The target is a thioredoxin family protein from a Thermoplasmata archaeon.

Target sequence: MEKWGAEAFQGNRLDRPGDWGICFLADWCPFCRAYVRVFKKLDGAAPFPLAIADVTDLDSPLWDSFHIDVVPTLVAFRDGKAIWRKDGERMVGLTARDLDELRKALAR

Starting nanobody, numbered sequentially along the chain: QVQLVESGGGLVRTGGSLRLSCAASGSDSSIGRVKWYRQAPGLQREWIATILSNGYVKYASSVEGRFTGSRENEETVYLYLNNLEPEDTAVYYCEVYIRALREKYWGQGTQVTVSS

Backbone model:
Amino acid sequence: MEKWGAEAFQGNRLDRPGDWGICFLADWCPFCRAYVRVFKKLDGAAPFPLAIADVTDLDSPLWDSFHIDVVPTLVAFRDGKAIWRKDGERMVGLTARDLDELRKALAR
Amino acid sequence: QVQLVESGGGLVRTGGSLRLSCAASGSDSSIGRVKWYRQAPGLQREWIATILSNGYVKYASSVEGRFTGSRENEETVYLYLNNLEPEDTAVYYCEVYIRALREKYWGQGTQVTVSS
């Protein structure tokens, strides 16, 4: 599973064609450390590639470009455009169900 | 319009404690990520903590273990300052993302003065 910084993006767009499930993660966040195991486990189950957008650096422009309020945050991209998003929930973060919702968004 | 107000500063002795607040008011003033900064006279502004919308807090090493951030609700966060030292004397600011506006706002600051 690839791990990308701001170089993979231009503003609020992914600089790649096709469908992607991308999770914005920071190494210092406990909810991110918990979710990364779930996210990596589900990589082989998704009909589209998954990647990590690394926002460990609080100076990363991704915080502002995507208006990140919380990590982890899961985003569906189609041909560079964010078409669906789920911000991690208070006390929970993200779950495998959230990837199912992303898959449904990309099936349209 | 959204208004952002810091409060809770004051004069306290070394070893004392204060609770700072950062509150947004106005129509649809739900706050997302909040950053706390401080600036002592003649020095550069220093980042001290970031409070995520889920309540998780990342601290600067200079304040870790002494300061505690928390989210009270959709419009208000706190920064608890404990075991204060004279070196903590500064104006404390919050930078807040307002979700509906997708913009950052700064408060006017609240003065913390720690006497020996």

Every structure and binding effect described here is computed, and none has been measured.

Is R33Y + L52Y + Y97N a gain-of-affinity change for the nanobody?

Result: No, predicted affinity falls. In the starting binder, R33 in CDR1 forms a salt bridge with target D64, L52 in CDR2 rests against target W28, W63 and V70, and Y97 in CDR3 meets target H67. The mutant cannot be placed reliably, so lost charge and crowding by a larger ring are only possible causes.

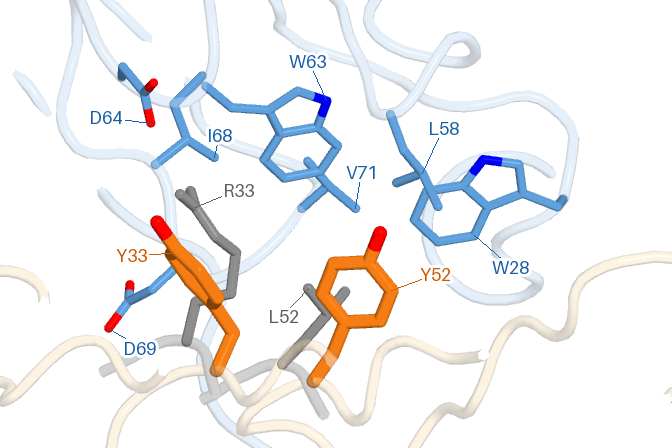
L52Y and R33Y near target W28, W63 and D64, with old side chains gray, new ones orange and target residues blue. In every panel, a dashed line is a polar contact in that particular model; the text follows the consensus of the predictions, so the two can differ.

Would G32Q + L52R + R99N + K104R bind better or worse than the starting design?

Result: Worse, by prediction. Binder G32 in CDR1 only grazes target D69, while R99 and K104 in CDR3 pair with target D69 and D64. The mutant's position is uncertain, but it removes the charge at 99 and puts one at 52, where leucine had hydrophobic neighbors.

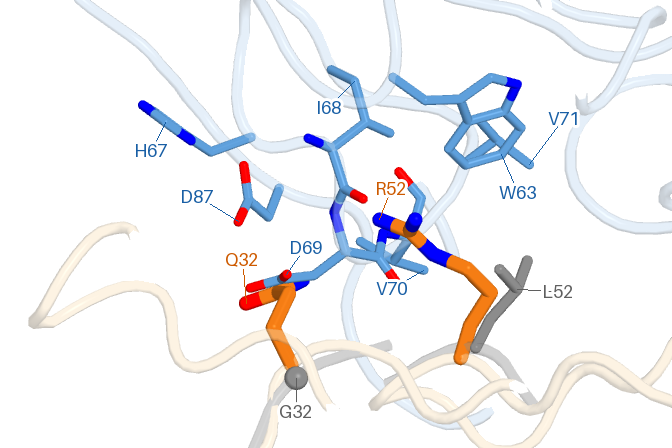
L52R and G32Q, overlaid on the earlier pose, near target W63, D69 and V70.

Would G32R + L52Q + Y97I + R102K help or hurt the interaction?

Result: It is expected to hurt. Binder Y97 and R102, both in CDR3, originally lie against target H67. No dependable pose emerges, though polar glutamine seems a poor substitute for L52 beside the target's tryptophans.

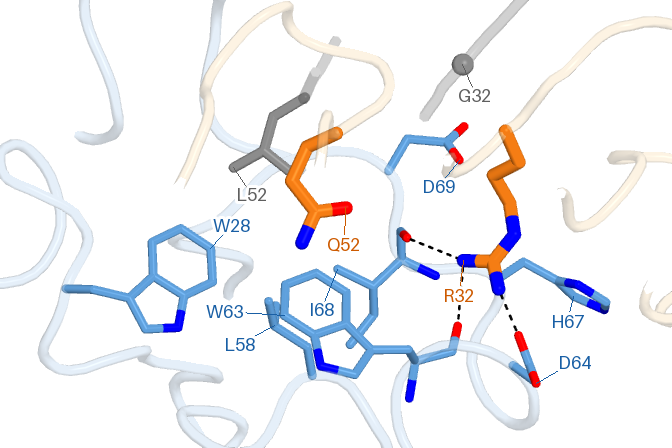
L52Q and G32R near target W28, W63 and D69.

How does T50V + G55D + K58Y, all in CDR2, alter the interaction?

Result: The predicted interaction is greatly enhanced. Binder T50 hardly reaches target L58, whereas valine, with a methyl in place of the hydroxyl, settles against it. G55 has no lasting contact, but D55 forms a salt bridge with target R90. Binder Y58 keeps the lysine's contact with target W28 and also covers target L58. Fuller hydrophobic packing and a new charge pair plausibly share the credit, and this becomes the best design so far.

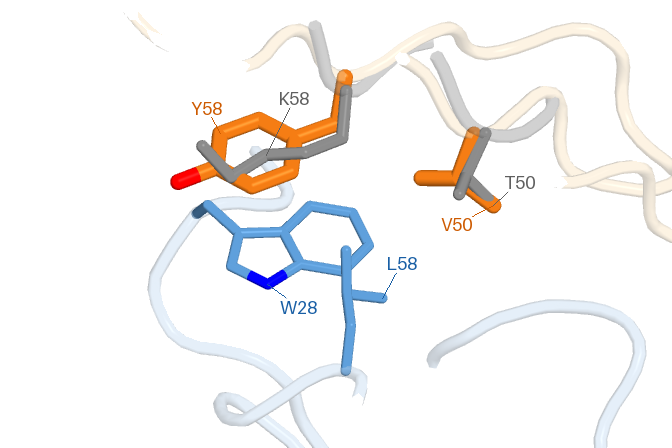
K58Y and T50V beside target W28 and L58.

Does V50T + N54D + V57T, also in CDR2, raise affinity?

Result: No, computed affinity drops sharply. Beforehand, binder V50 contacts target L58, N54 contacts target V70, and V57 has no steady partner. Each replacement keeps roughly the same shape while adding polarity or charge. With no trustworthy pose, the loss cannot be assigned to any one of them.

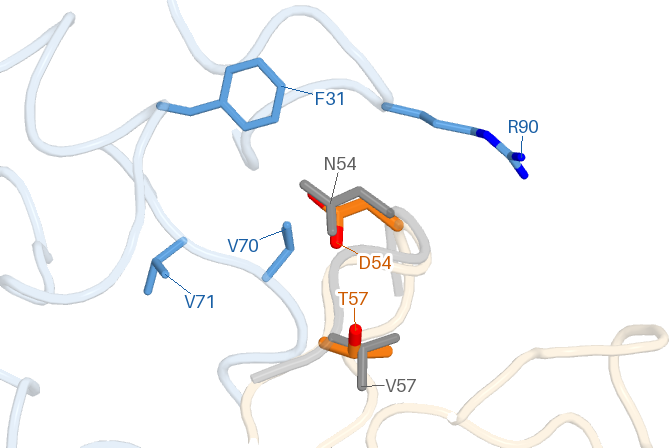
N54D and V57T, shown with target V70 and R90.

Would L52S + Y56F + Y58L + R99K bind better or worse than the best design so far?

Result: Much worse, according to the prediction. Binder L52, Y56 and Y58 surround target W28, with Y56 also against target P30, and R99 pairs with target D69. The mutant's placement is unresolved, but smaller side chains at 52 and 58 may leave the tryptophan poorly covered.

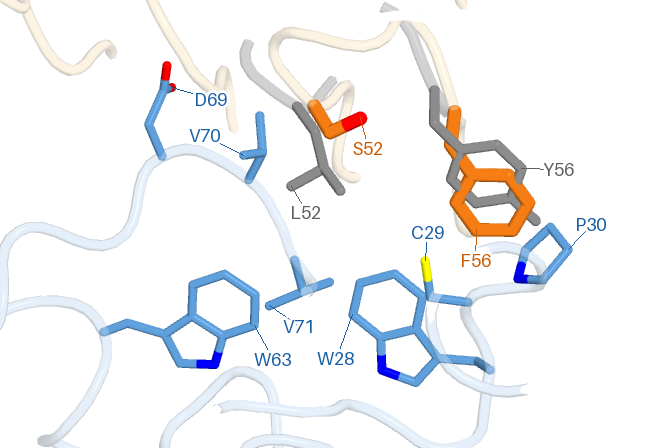
Y56F and L52S near target W28, P30 and W63.

Would V50Q + L52I + R102S help or hurt?

Result: It is predicted to hurt badly. The affected binder residues contact target L58 (V50), W28 and W63 (L52), and H67 (R102). Glutamine brings a polar group to a hydrophobic spot, and isoleucine branches closer to the backbone than leucine. Either might disturb the fit, but no reliable pose shows how.

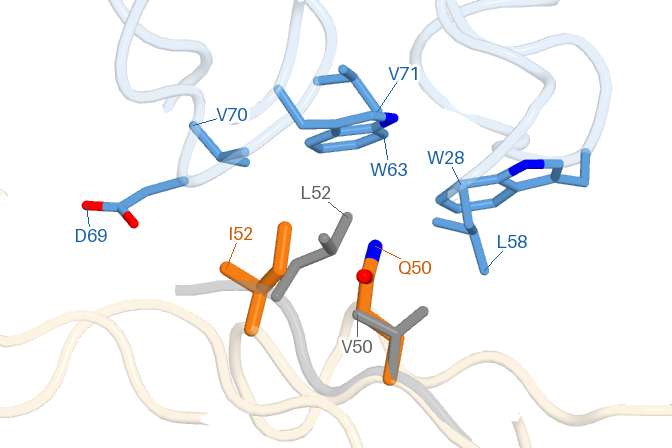
L52I and V50Q, overlaid on the earlier pose, near target W28, L58 and W63.

What does S53G + Y97L + R102N do to the interaction?

Result: The modelled interaction is enhanced. In CDR2, G53 gives up the serine's side-chain contacts but keeps the backbone hydrogen bond with target D69. Binder L97 meets target H67 and D69, as the tyrosine did. N102 stays against H67 and adds a hydrogen bond to it through its own backbone. Smaller residues may let the loops sit more snugly, and all three carry into the new best design so far.

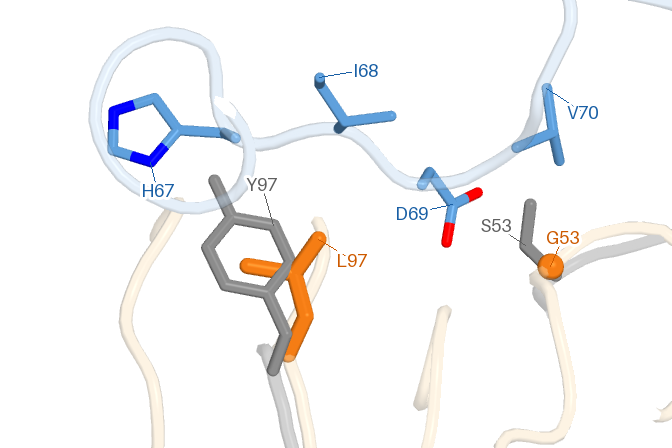
S53G and Y97L beside target H67 and D69.

Is D55H + N102Q + K104R a gain-of-affinity change?

Result: No, it lowers predicted affinity. Binder Q102 and R104 preserve their predecessors' contacts with target H67 and D64. H55 still touches target R90 but loses the salt bridge, making the missing negative charge the likeliest cause.

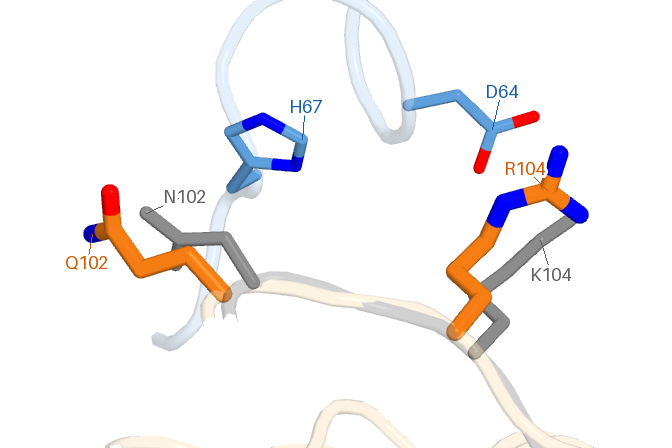
N102Q and K104R beside target H67 and D64.

Would L52N + D55N + Y58R bind better or worse than the best design so far?

Result: The prediction is worse. Binder N52 and R58 both leave target W28, and neutral N55 no longer holds target R90. The interface shifts: binder R58 pairs with target D59 and binder K35 with target D64, while framework W47 loses target L58. The new salt bridges apparently do not repay the losses.

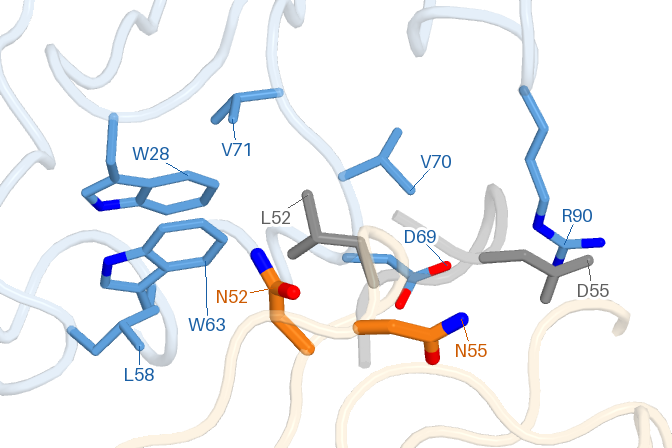
L52N and D55N, shown with target W28, W63 and R90.

Would V50T + G53S + L97F + N102R help or hurt the interaction?

Result: It is expected to hurt severely. Binder positions 50, 53 and 102, which contact target L58, D69 and H67, return to their starting residues. Phenylalanine adds bulk where L97 meets target H67 and D69. The complex is too uncertain to reveal which contacts survive.

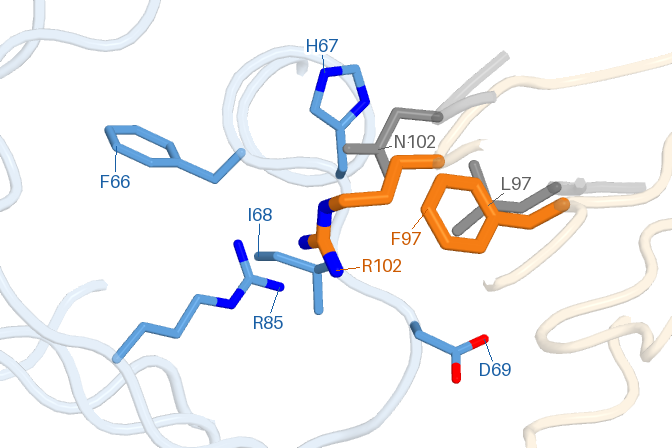
L97F and N102R near target H67, D69 and R85.

How does G53S + Y58K + N102R change the interaction?

Result: The computed interaction is greatly diminished. Binder S53 adds hydrogen bonds to target D69, but K58 loses the tyrosine's contact with target L58. Binder R102 loses the backbone bond to target H67 and sits near target R85, where like charges may repel. Extra hydrogen bonds in one place do not guarantee a better design.

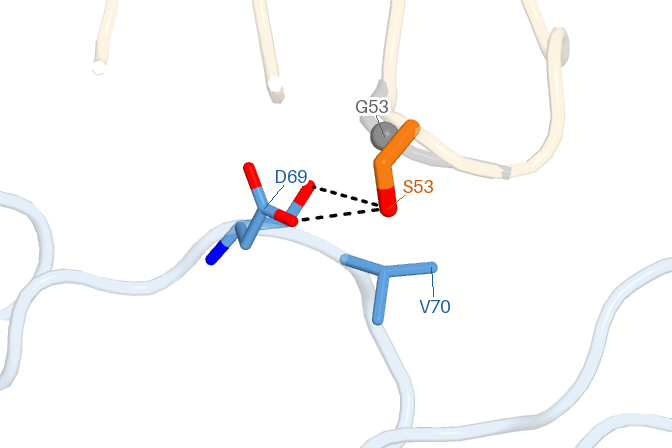
G53S beside target D69 and V70.

Does R33G + Y58W + L97V increase affinity?

Result: No, predicted affinity falls steeply. Binder G33 keeps its backbone bond to target D69 but loses the arginine's packing on target W63 and D69 and its hydrogen bond to the target I68 backbone. V97 falls short of target H67 and D69, while binder W58 retains the tyrosine's partners. New contacts from binder K35, R45 and W47 seem not to compensate for the shortened side chains.

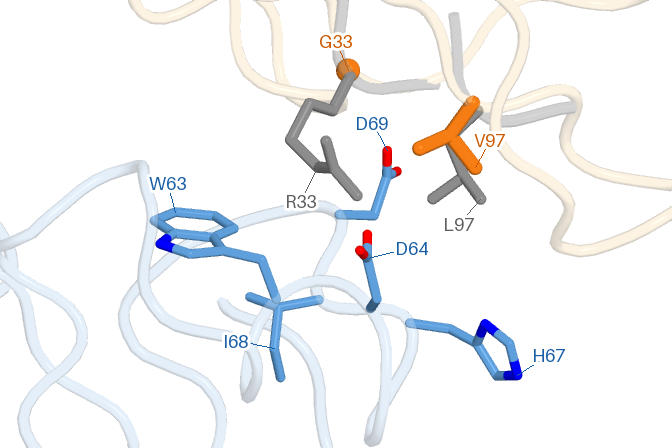
R33G and L97V near target W63, H67, I68 and D69.

Would S30D + V34A + A100G + E103R bind better or worse than the best design so far?

Result: Better, by prediction. None of these binder positions, 30 and 34 in CDR1 or 100 and 103 in CDR3, touches the target steadily before or after. Nearby, binder R33 gains a hydrogen bond to the backbone of target W63. The contacts explain little, and the effect may come through loop shape or overall charge. This mutant is now the best design so far.

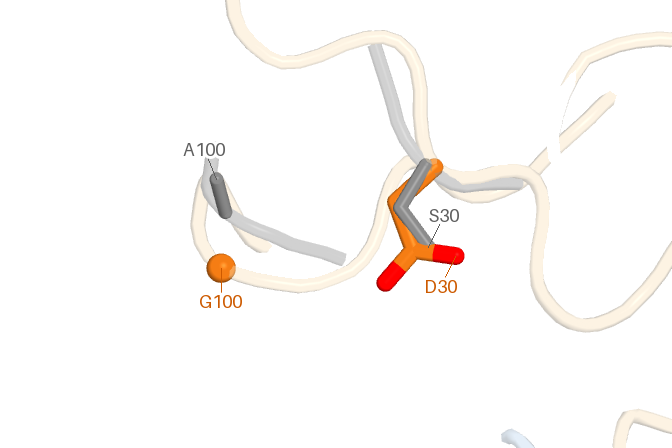
S30D and A100G, with no target residue close enough to be drawn.

Would N54D + Y58A + N102S help or hurt?

Result: It is predicted to hurt a great deal. Binder D54 still lies against target V70 and R90, and S102 keeps the asparagine's contacts with target H67. Binder A58 touches target W28 but no longer reaches target L58. Losing the ring is the most visible cause, although a charge beside hydrophobic V70 could also be costly.

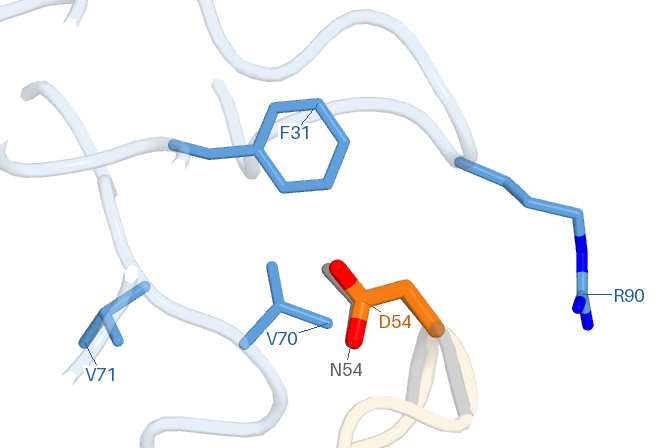
N54D beside target V70 and R90.

How does R33Q + L52I + K104R affect the interaction?

Result: The modelled interaction is much diminished. Binder R33 had linked target W63, D64, I68 and D69, L52 had met W28 and W63, and K104 had paired with D64. No credible pose is found. Arginine at 104 kept its salt bridge in an earlier mutant, so suspicion falls more on the shorter, neutral Q33 and the reshaped I52.

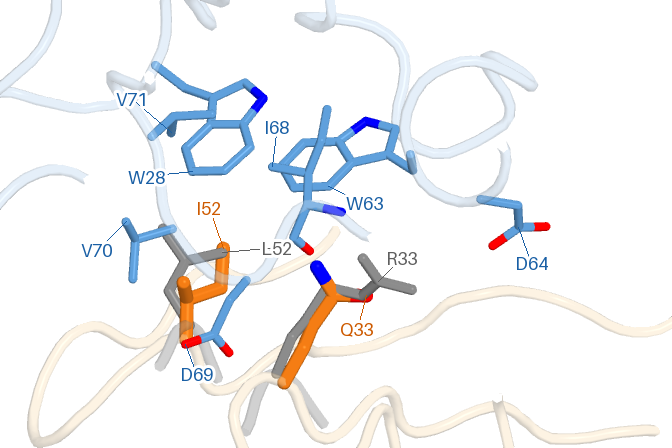
R33Q and L52I, overlaid on the earlier pose, near target W28, W63 and D64.

Is V50T + G53S + Y58K + N102R a gain-of-affinity change?

Result: No, computed affinity is far lower. With these starting residues restored, binder T50 only brushes target L58, binder K58 loses it altogether, and R102 lacks the backbone bond to target H67. Added contacts from binder S53 to target D69 and from binder L52 to target V70 appear not to make up the difference.

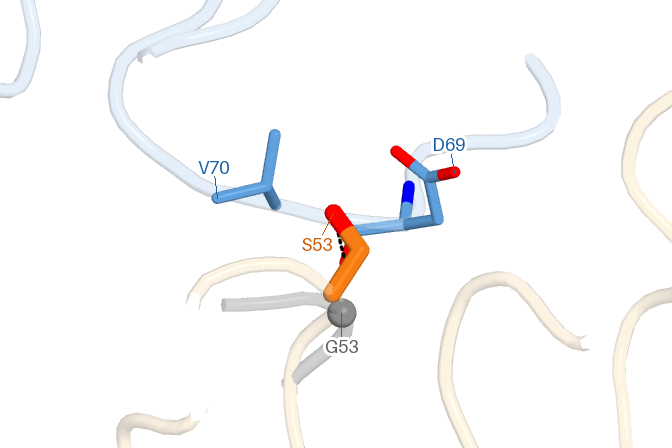
G53S next to target D69 and V70.

The best design overall combines T50V + G55D + K58Y, S53G + Y97L + R102N and S30D + V34A + A100G + E103R. It is predicted to bind far better than the starting nanobody, with a confidently modelled interface.

Final sequence: QVQLVESGGGLVRTGGSLRLSCAASGSDSDIGRAKWYRQAPGLQREWIAVILGNDYVYYASSVEGRFTGSRENEETVYLYLNNLEPEDTAVYYCEVLIRGLNRKYWGQGTQVTVSS

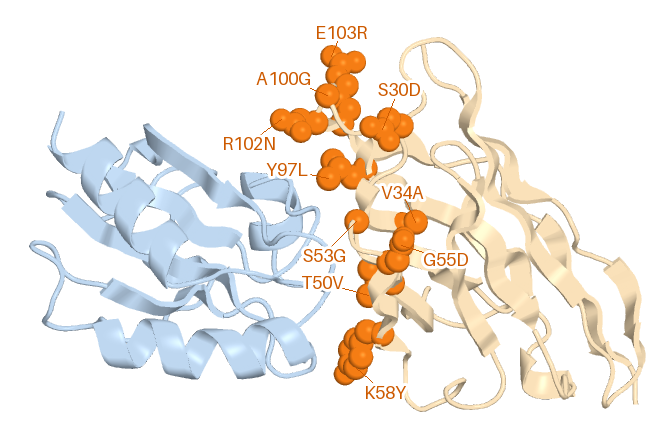
The final complex, target pale blue and binder pale orange, with side chains that differ from the start as orange spheres.

What does this target want from a binder? The predictions favor hydrophobic cover for target W28, L58 and W63, supplied by binder W47, V50, L52, Y56 and an aromatic ring at 58. They favor complementary charges around that patch: binder D55 for target R90, R99 for target D69, and R33 and K104 for target D64, with the long R33 also reaching the target's backbone. Along target H67 to V70, they favor binder G53 and N102, which bond through their backbones, with leucine at 97 and neutral asparagine at 54.

Because the replacements all come in groups, these preferences are inferences. The predictions argue against exchanging L52, putting polar residues at 50, shortening 33, removing the charge at 55 or the ring at 58, and returning arginine to 102 near target R85.